# Fitting a helical minibinder to an XRE family regulator

The starting design was a 66-residue minibinder that set two helices against an XRE family transcriptional regulator from Bifidobacterium. Binding was never measured, and every structure and outcome described here is a computed prediction.

Target, possibly one domain of the full protein: MALAIQPDFLAQLRQNRGLSEDAFARACGVSRNRLEELVNGATPTMLEFSNIQLGFNCGDKGIPMIASESSDDVKGEQKLVA

Starting design: MSPAERRAAKRLMRPSLRWFRLFNPGKGPSVRDFVREFKKVLRESPSEAIRGASPSTIRELLREVQ

The two are predicted to dock like this:
């Protein structure tokens, strides 16, 4: 099961901060190309995840993650993982 | 590591631990595996003390944030 950052979250975060795409990528600590990968469903590394959560003060709610498919085979946060 | 550096490391640890738990559901995450991955996060810190944190220091911090 692959997890990705909810795409609307990244777009909303950028817009709420008034940042261009280039500035947002720098604030995330990633290249512009890597940012596009993350928006398109790439799985973030622990470093990327932590940098985004800390860099934008996402609070304790954290970064919303989506699964590539809902899983109810186990208790693994089937709908949206945070 | 100074008290300020310990606090900074724990600030990094909390989201990193969240990430780790998201990707290791159904079993308790291995402390050893977490320490290995978390060291990658610490290596990007501007603080030399944080970058060089020992596995034992990381385990201590982990106990404090859990």
């Amino acid at each position: 099961m692959a997890l990705a950052i909810q795409p609307d979250f990244l777009a909303q975060l950028r817009q709420n901060r008034g940042l261009s795409e280039d500035a947002f990528a720098r604030a995330c600590g990633v290249s512009r190309n890597r940012l596009e990968e993350l928006v398109n469903g790439a799985t973030p590394t622990m470093l990327e995840f932590s940098n985004i959560q800390l860099g934008f003060n996402c609070g304790d709610k954290g970064i919303p993650m989506i699964a590539s498919e809902s899983s109810d085979d186990v208790k693994g946060e089937q709908k949206l993982v945070a | 590591m100074s008290p300020a550096e310990r606090r900074a490391a724990k600030r990094l640890m909390r989201p990193s631990l969240r990430w780790f738990r998201l990707f290791n559901p159904g079993k308790g995450p291995s402390v050893r595996d977490f320490v290995r991955e978390f060291k990658k996060v610490l290596r990007e810190s501007p603080s030399e003390a944080i970058r060089g944190a020992s596995p034992s220091t990381i385990r201590e911090l982990l106990r404090e944030v859990q």

The binder's first helix supplied most of the interface. Its Leu12, Pro15, Ser16, Arg18 and Leu22 lay along a target helix bearing Met46, Phe49, Ser50, Gln53 and Leu54. Binder Trp19 rested against target Thr45, Met46 and Phe49 and hydrogen-bonded to the target backbone at Pro44 and Thr45. Farther along, binder Phe23 reached target Leu3, Thr43 and Met65.

Binder Phe20 also met target Met46, as did Phe34, Glu37, Phe38 and Val41 from the binder's second helix. Binder Val41 and Glu44 touched the neighboring target Leu47.

Each mutant was made from the best design so far, the incumbent, and compared with it. All edits were to the binder.

## 1. P15A+P29V

Binder Pro15 sat against target Ser50, Gln53 and Leu54, while Pro29, in a binder loop, had no lasting target contact. When P15A+P29V was modeled, the complex was stabilized, and this mutant became the incumbent. Ala15 kept the same partners, and Val29 stayed off the interface. Alanine may have helped by restoring a backbone NH to the helix while remaining compact, but the two edits were not separated.

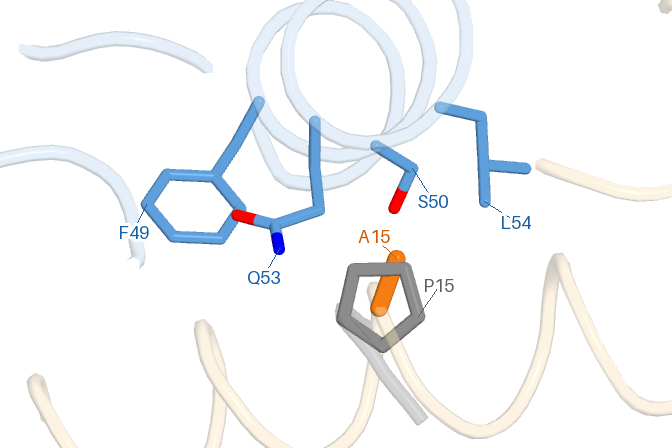
P15A is shown with the old side chain in gray, the new one in orange, and target Phe49, Ser50, Gln53 and Leu54 in blue. Only one of the repeated predictions is pictured each time, with dashes for its possible hydrogen bonds; only those that persist from model to model count as bonds in the text.

## 2. L12V+A15F

Binder Leu12 touched target Leu54, and binder Ala15 touched target Ser50, Gln53 and Leu54. In our computational screen, L12V+A15F was predicted to weaken binding greatly, and it was dropped. Both new residues kept those partners, so lost contacts do not explain the result. The phenyl ring may have crowded the target helix, and valine is a poorer helix former than leucine.

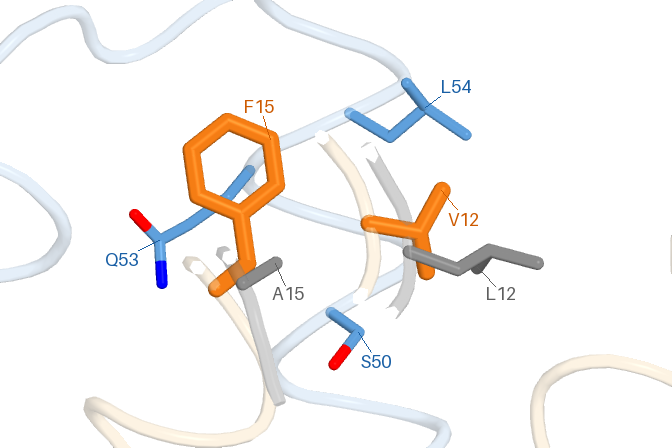
L12V and A15F appear beside target Ser50, Gln53 and Leu54.

## 3. R11M+V41A

In the incumbent, Arg11 leaned on target Leu54, and Val41 bridged target Met46 and Leu47. Given R11M+V41A, the model would expect diminished binding, so the incumbent stood. Met11 still reached target Leu54, but Ala41 retained only target Leu47. Thinner nonpolar cover over target Met46 is a plausible cause, although removing the arginine's charge could also have mattered.

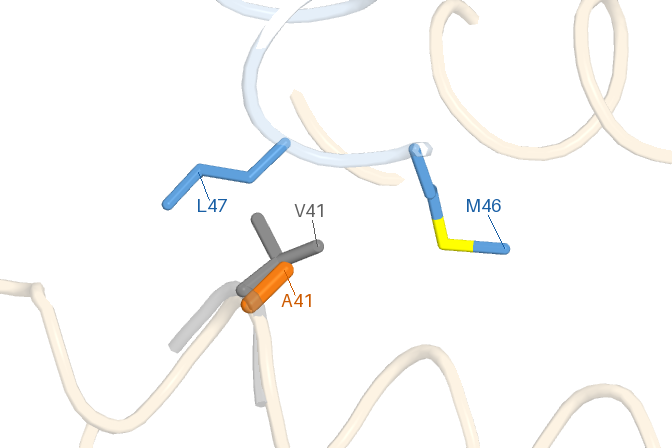
V41A is shown with target Met46 and Leu47.

## 4. R18Y+V41Y

Binder Arg18 lay against target Phe49 and Gly62 and hydrogen-bonded to the backbone of target Gly59, while binder Val41 touched target Met46 and Leu47. When R18Y+V41Y was modeled, the complex was severely destabilized, and the mutant was set aside. The binder could not be placed reliably, leaving no contacts to interpret. Either tyrosine may have been too bulky or rigid for its site.

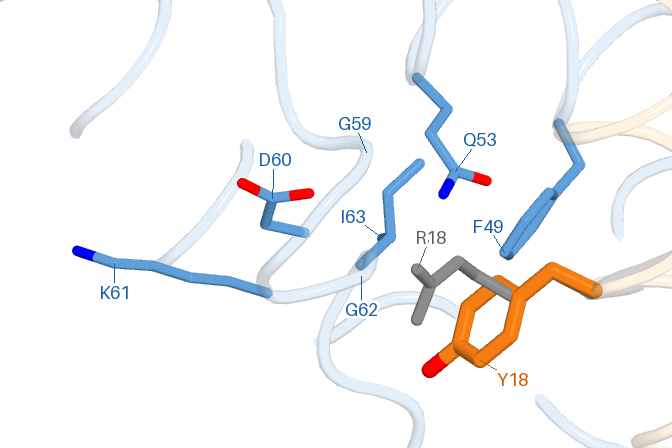
R18Y is shown with target Phe49, Gln53 and the stretch from Gly59 to Ile63.

## 5. S16A

Binder Ser16 touched target Met46 and hydrogen-bonded to target Ser50 through both backbone and side chain. In our screen, S16A was predicted to leave binding about unchanged, and serine was retained. Ala16 still met target Met46, as binder Phe38 now did, but the hydrogen bonds disappeared. They may have been worth little, since a buried polar bond must first repay the loss of bonds to water.

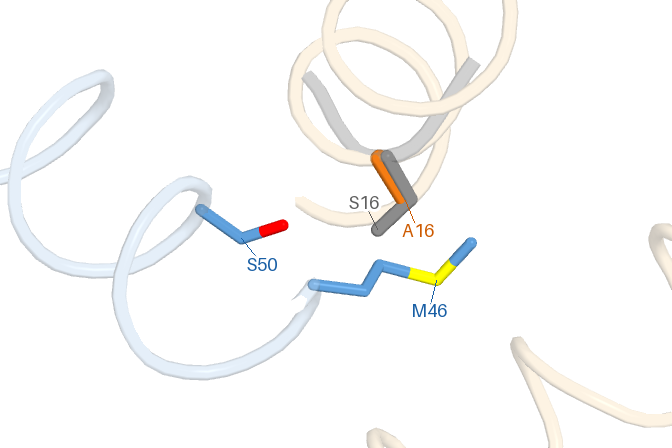
S16A appears with target Met46 and Ser50.

## 6. R18K

Binder Arg18 contacted target Phe49 and Gly62 and bonded to the target backbone at Gly59. Given R18K, the model would expect improved binding, and the edit was carried forward. Lys18 gave up both glycine contacts and lay against target Phe49 and Gln53, while binder Phe38 gained contact with target Met46. The slimmer lysine probably fitted the target helix more comfortably while preserving the positive charge.

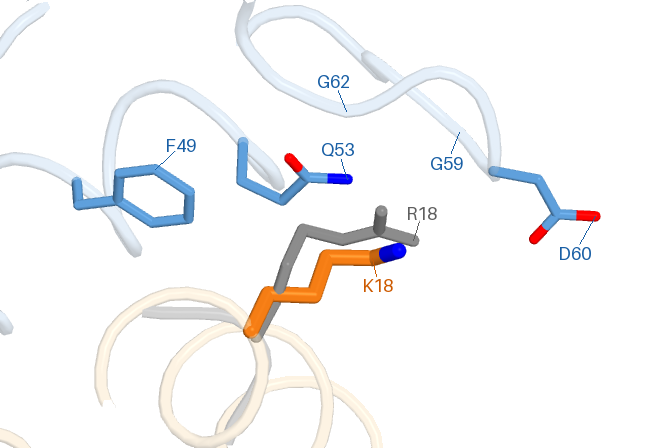
R18K is shown among target Phe49, Gln53, Gly59, Asp60 and Gly62.

## 7. P3K+F23M

Binder Pro3 made no persistent target contact, whereas binder Phe23 rested on target Leu3, Thr43 and Met65. When P3K+F23M was modeled, the complex was stabilized, making this the new incumbent. Met23 kept only target Leu3 and Thr43, Lys3 stayed clear, and binder Trp19 lost its hydrogen bond to target Thr45. These losses do not account for the gain, which might reflect methionine's flexibility, lysine's added charge or both.

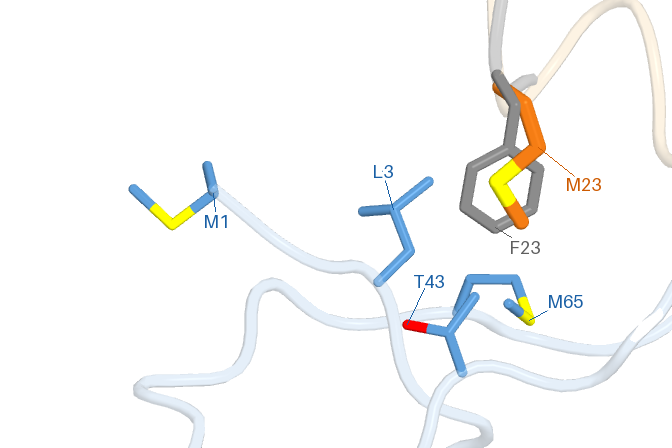
F23M is shown with target Met1, Leu3, Thr43 and Met65.

## 8. R11K+F34I

Binder Arg11 now only grazed target Leu54, while binder Phe34 pressed against target Met46. In our screen, R11K+F34I was predicted to weaken binding sharply, and neither edit was kept. Lys11 settled onto target Leu54, but Ile34 had no lasting target contact, and binder Phe38 also parted from target Met46. Loss of these aromatic neighbors of the methionine seems the likelier cause, though neither edit was tried alone.

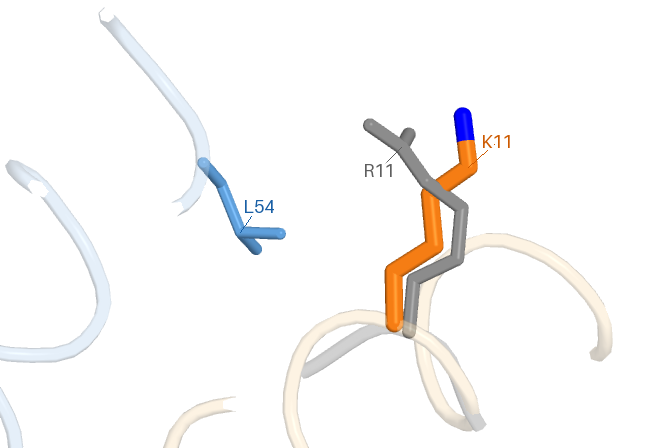
R11K appears beside target Leu54.

## 9. A15T

Binder Ala15 faced target Ser50, Gln53 and Leu54. Given A15T, the model would expect greatly diminished binding, so alanine stayed. Thr15 kept target Ser50 and Gln53 but exchanged Leu54 for Phe49. Threonine branches close to the backbone and is less suited to helices than alanine, so it probably disturbed the close approach of binder and target.

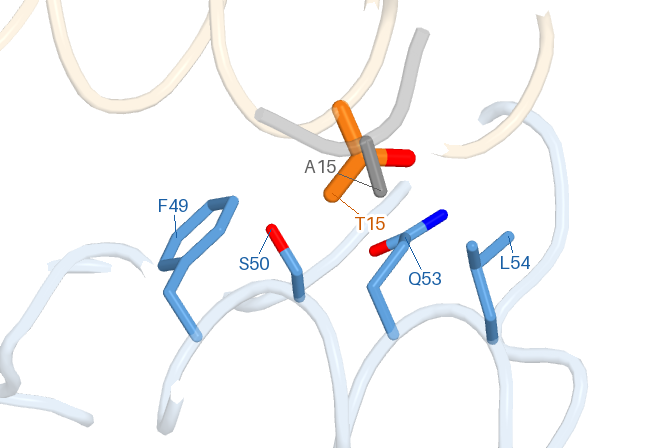
A15T is shown with target Phe49, Ser50, Gln53 and Leu54.

## 10. S16F+M23I

Binder Ser16 engaged target Met46 and Ser50, and binder Met23 touched target Leu3 and Thr43. When S16F+M23I was modeled, the complex was strongly destabilized, and the incumbent remained. No dependable binding arrangement emerged. A phenyl ring in serine's place could have wedged the helices apart, although the branched isoleucine may have contributed.

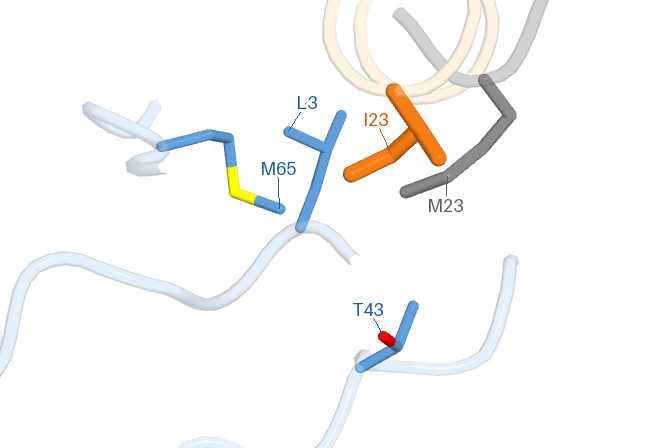
M23I, overlaid on the incumbent's pose, is shown with target Leu3, Thr43 and Met65.

## 11. M23K

Binder Met23 lay on target Leu3 and Thr43. In our screen, M23K was predicted to weaken binding by a wide margin, and it was discarded. Lys23 merely brushed target Met1, Leu3 and Thr43. Lysine resembles methionine in length and flexibility, which suggests that its charged tip was ill suited to this largely nonpolar patch.

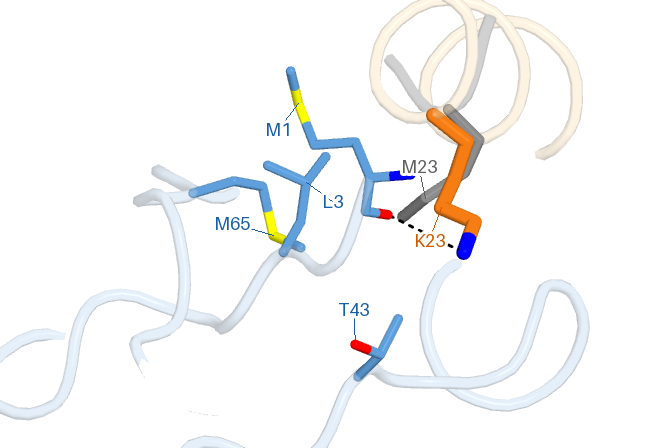
M23K appears with target Met1, Leu3, Thr43 and Met65.

## 12. E37I

Binder Glu37 flanked target Met46. Given E37I, the model would expect much poorer binding, and glutamate was kept. Ile37 found no stable partner on the target. Binder Phe20 lost target Met46 and binder Val41 lost both Met46 and Leu47, while binder Met23 picked up target Pro44. Such scattered changes suggest that the binder had shifted. Glutamate may suit this site because its stem can touch the methionine while its charge stays in water.

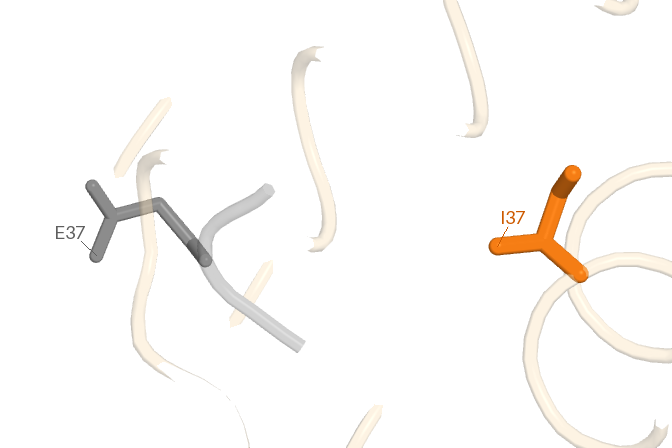
E37I is shown with the old binder overlaid on the new pose and no target residue near enough to draw.

## 13. F38E

Binder Phe38 was among the aromatic residues around target Met46. When F38E was modeled, the complex was destabilized, and the incumbent held. Glu38 only skimmed the methionine, although binder Trp19 regained its hydrogen bond to the backbone of target Thr45. That bond apparently could not make up for replacing a nonpolar ring with a carboxylate.

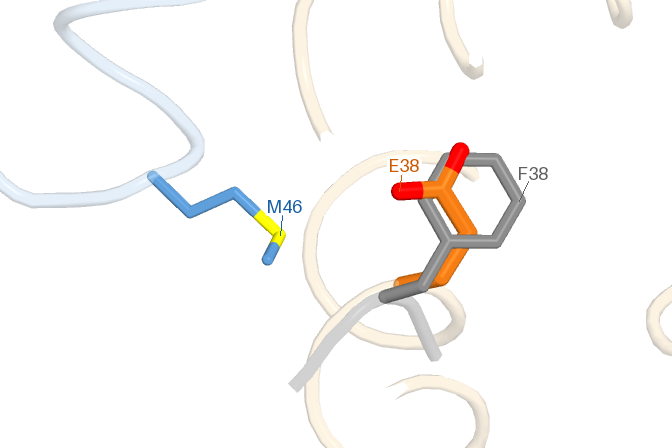
F38E is shown next to target Met46.

## 14. S16W

Binder Ser16 adjoined target Met46 and hydrogen-bonded to target Ser50. In our screen, S16W was predicted to weaken binding drastically, and it was not adopted. The binder's placement became too uncertain to assign contacts. Since alanine had been tolerated here, the bulk of the indole is a more likely cause than the missing hydroxyl.

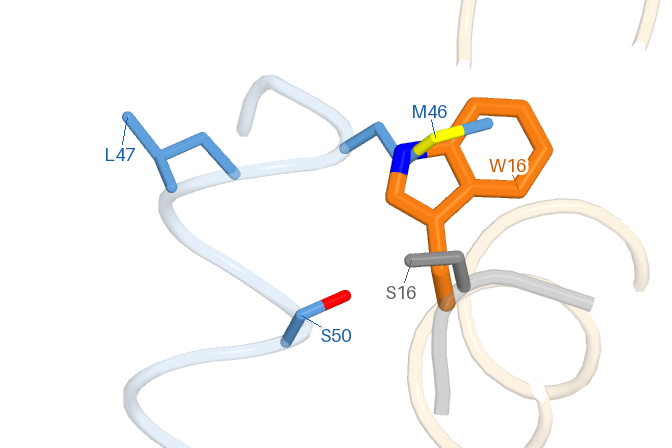
S16W, overlaid on the incumbent's pose, appears with target Met46, Leu47 and Ser50.

## 15. S16A+V41P

Binder Ser16 contacted target Met46 and Ser50, and binder Val41 spanned target Met46 and Leu47. Given S16A+V41P, the model would expect essentially unaltered binding, so the incumbent was retained. Ala16 again kept the methionine contact without the hydrogen bonds, and Pro41 touched both of valine's partners. Although proline often disrupts helices, its compact nonpolar ring seems to have been an adequate substitute here.

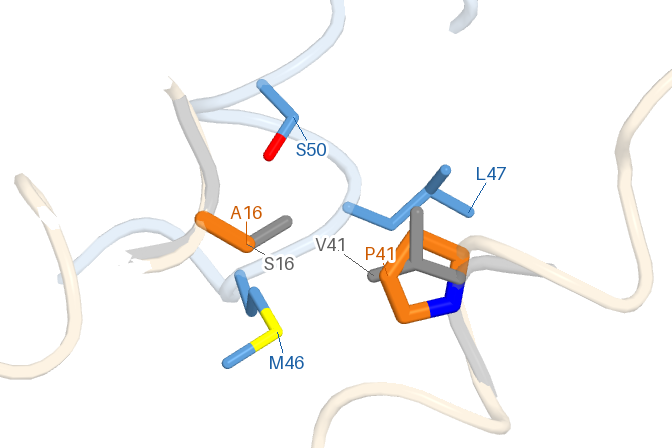
S16A and V41P are shown with target Met46, Leu47 and Ser50.

## 16. S16K+M23N

Binder Ser16 sat by target Met46 and Ser50, and binder Met23 by target Leu3 and Thr43. When S16K+M23N was modeled, the complex was greatly destabilized, and both edits were dropped. The model offered no trustworthy placement. Lysine may have overfilled its site, and the shorter, polar asparagine may have been a poor partner for target Leu3.

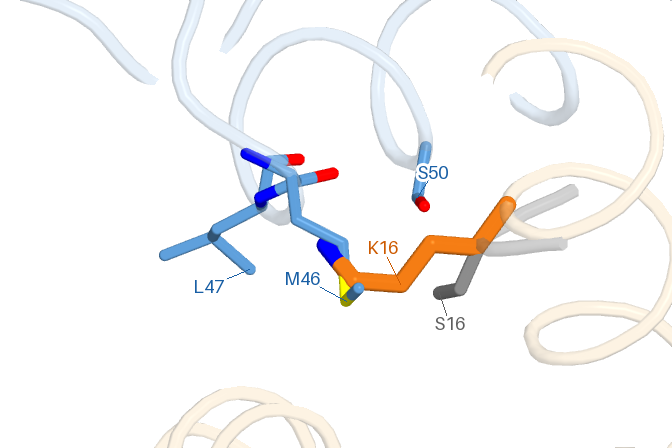
S16K from the double mutant is overlaid on the incumbent's pose with target Met46, Leu47 and Ser50.

## 17. S16K

This mutant changed only binder Ser16, the neighbor of target Met46 and Ser50. In our screen, S16K was predicted to weaken binding severely, and serine stayed. Again the binder had no reliable position, so lysine was enough to upset the prediction without M23N. Its charge may have been costly, but size is what it shared with phenylalanine and tryptophan.

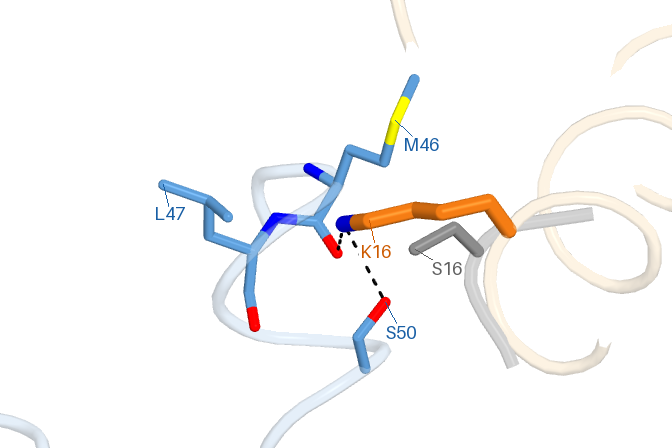
S16K is shown with target Met46, Leu47 and Ser50.

## 18. A15P+M23K

Binder Ala15 met target Ser50, Gln53 and Leu54, and binder Met23 met target Leu3 and Thr43. Given A15P+M23K, the model would expect far weaker binding, and the incumbent stood. The restored Pro15 added target Phe49 to its partners, while binder Leu22 lost that contact. Lys23 held only target Leu3. M23K alone had already caused a large predicted loss, so proline's share is unclear.

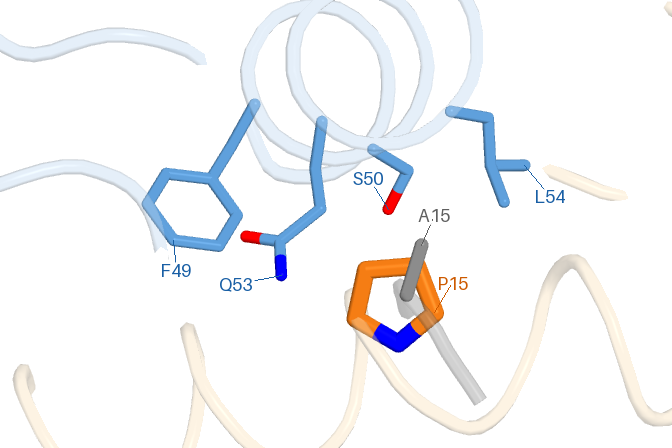
A15P appears with target Phe49, Ser50, Gln53 and Leu54.

## 19. K18E+L22Q

In the incumbent, Lys18 lay along target Phe49 and Gln53 and hydrogen-bonded to the backbone of target Asp60. Binder Leu22 also touched target Phe49. When K18E+L22Q was modeled, the complex was heavily destabilized, and the mutant was rejected. Glu18 kept only target Phe49, while Gln22 left that ring to touch target Met65 and bond to the target backbone at Ile63. Binder Phe20 lost target Met46. A negative charge near target Asp60 and reduced cover over the ring could both have contributed.

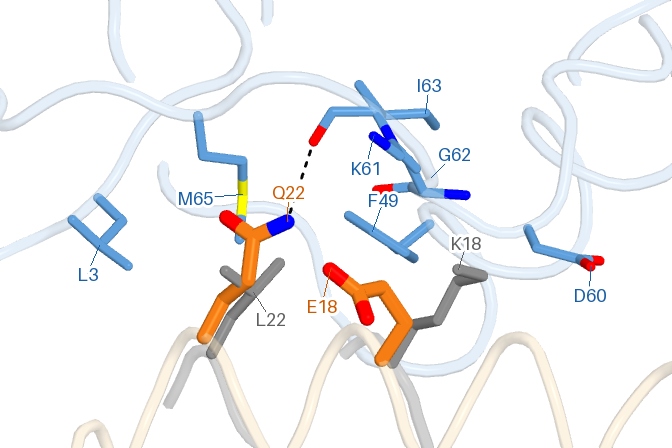
K18E and L22Q are shown with target Leu3, Phe49, Asp60 through Ile63, and Met65.

## What the target asks of a binder

The best design overall was mutant 7, which carried P3K+P15A+R18K+F23M+P29V and was predicted to bind far better than the starting design, with a confidently modeled interface.

Final design: MSKAERRAAKRLMRASLKWFRLMNPGKGVSVRDFVREFKKVLRESPSEAIRGASPSTIRELLREVQ

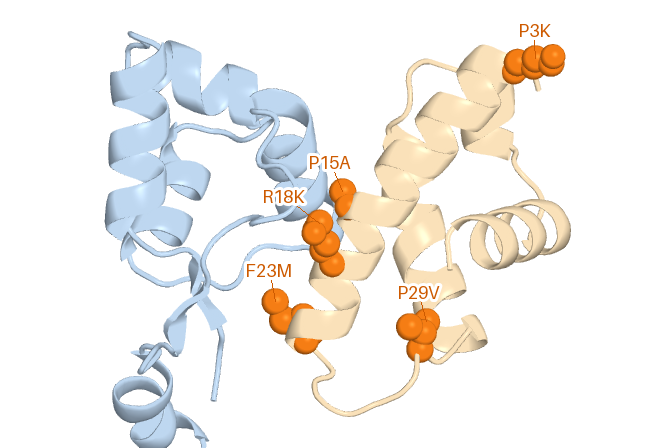
The whole final complex is shown with the target in pale blue, the binder in pale orange and the side chains that differ from the start as orange spheres.

The predictions favor a binder that encloses target Met46. Here binder Trp19, Phe20, Phe34 and Phe38 supplied aromatic surfaces, joined by Glu37 and by a compact nonpolar residue at position 41 that also reached target Leu47. Trp19 and Phe20 were never varied, so their importance is inferred from contacts alone.

Where the binder's first helix passes target Ser50, the predictions favor small side chains: alanine at binder position 15, and serine or alanine at 16. Around target Phe49, they favor lysine at binder position 18 and, less certainly, leucine at 22. Against target Leu3 and Thr43, they favor a nonpolar residue such as methionine at binder position 23.

By the same predictions, the changes to avoid in the binder are bulk or branching at 15, large side chains at 16, lysine at 23, isoleucine at 37, glutamate at 38 and probably at 18, and edits that uncover target Met46. Fit appeared to matter more than individual hydrogen bonds, several of which were lost with no predicted net cost to binding.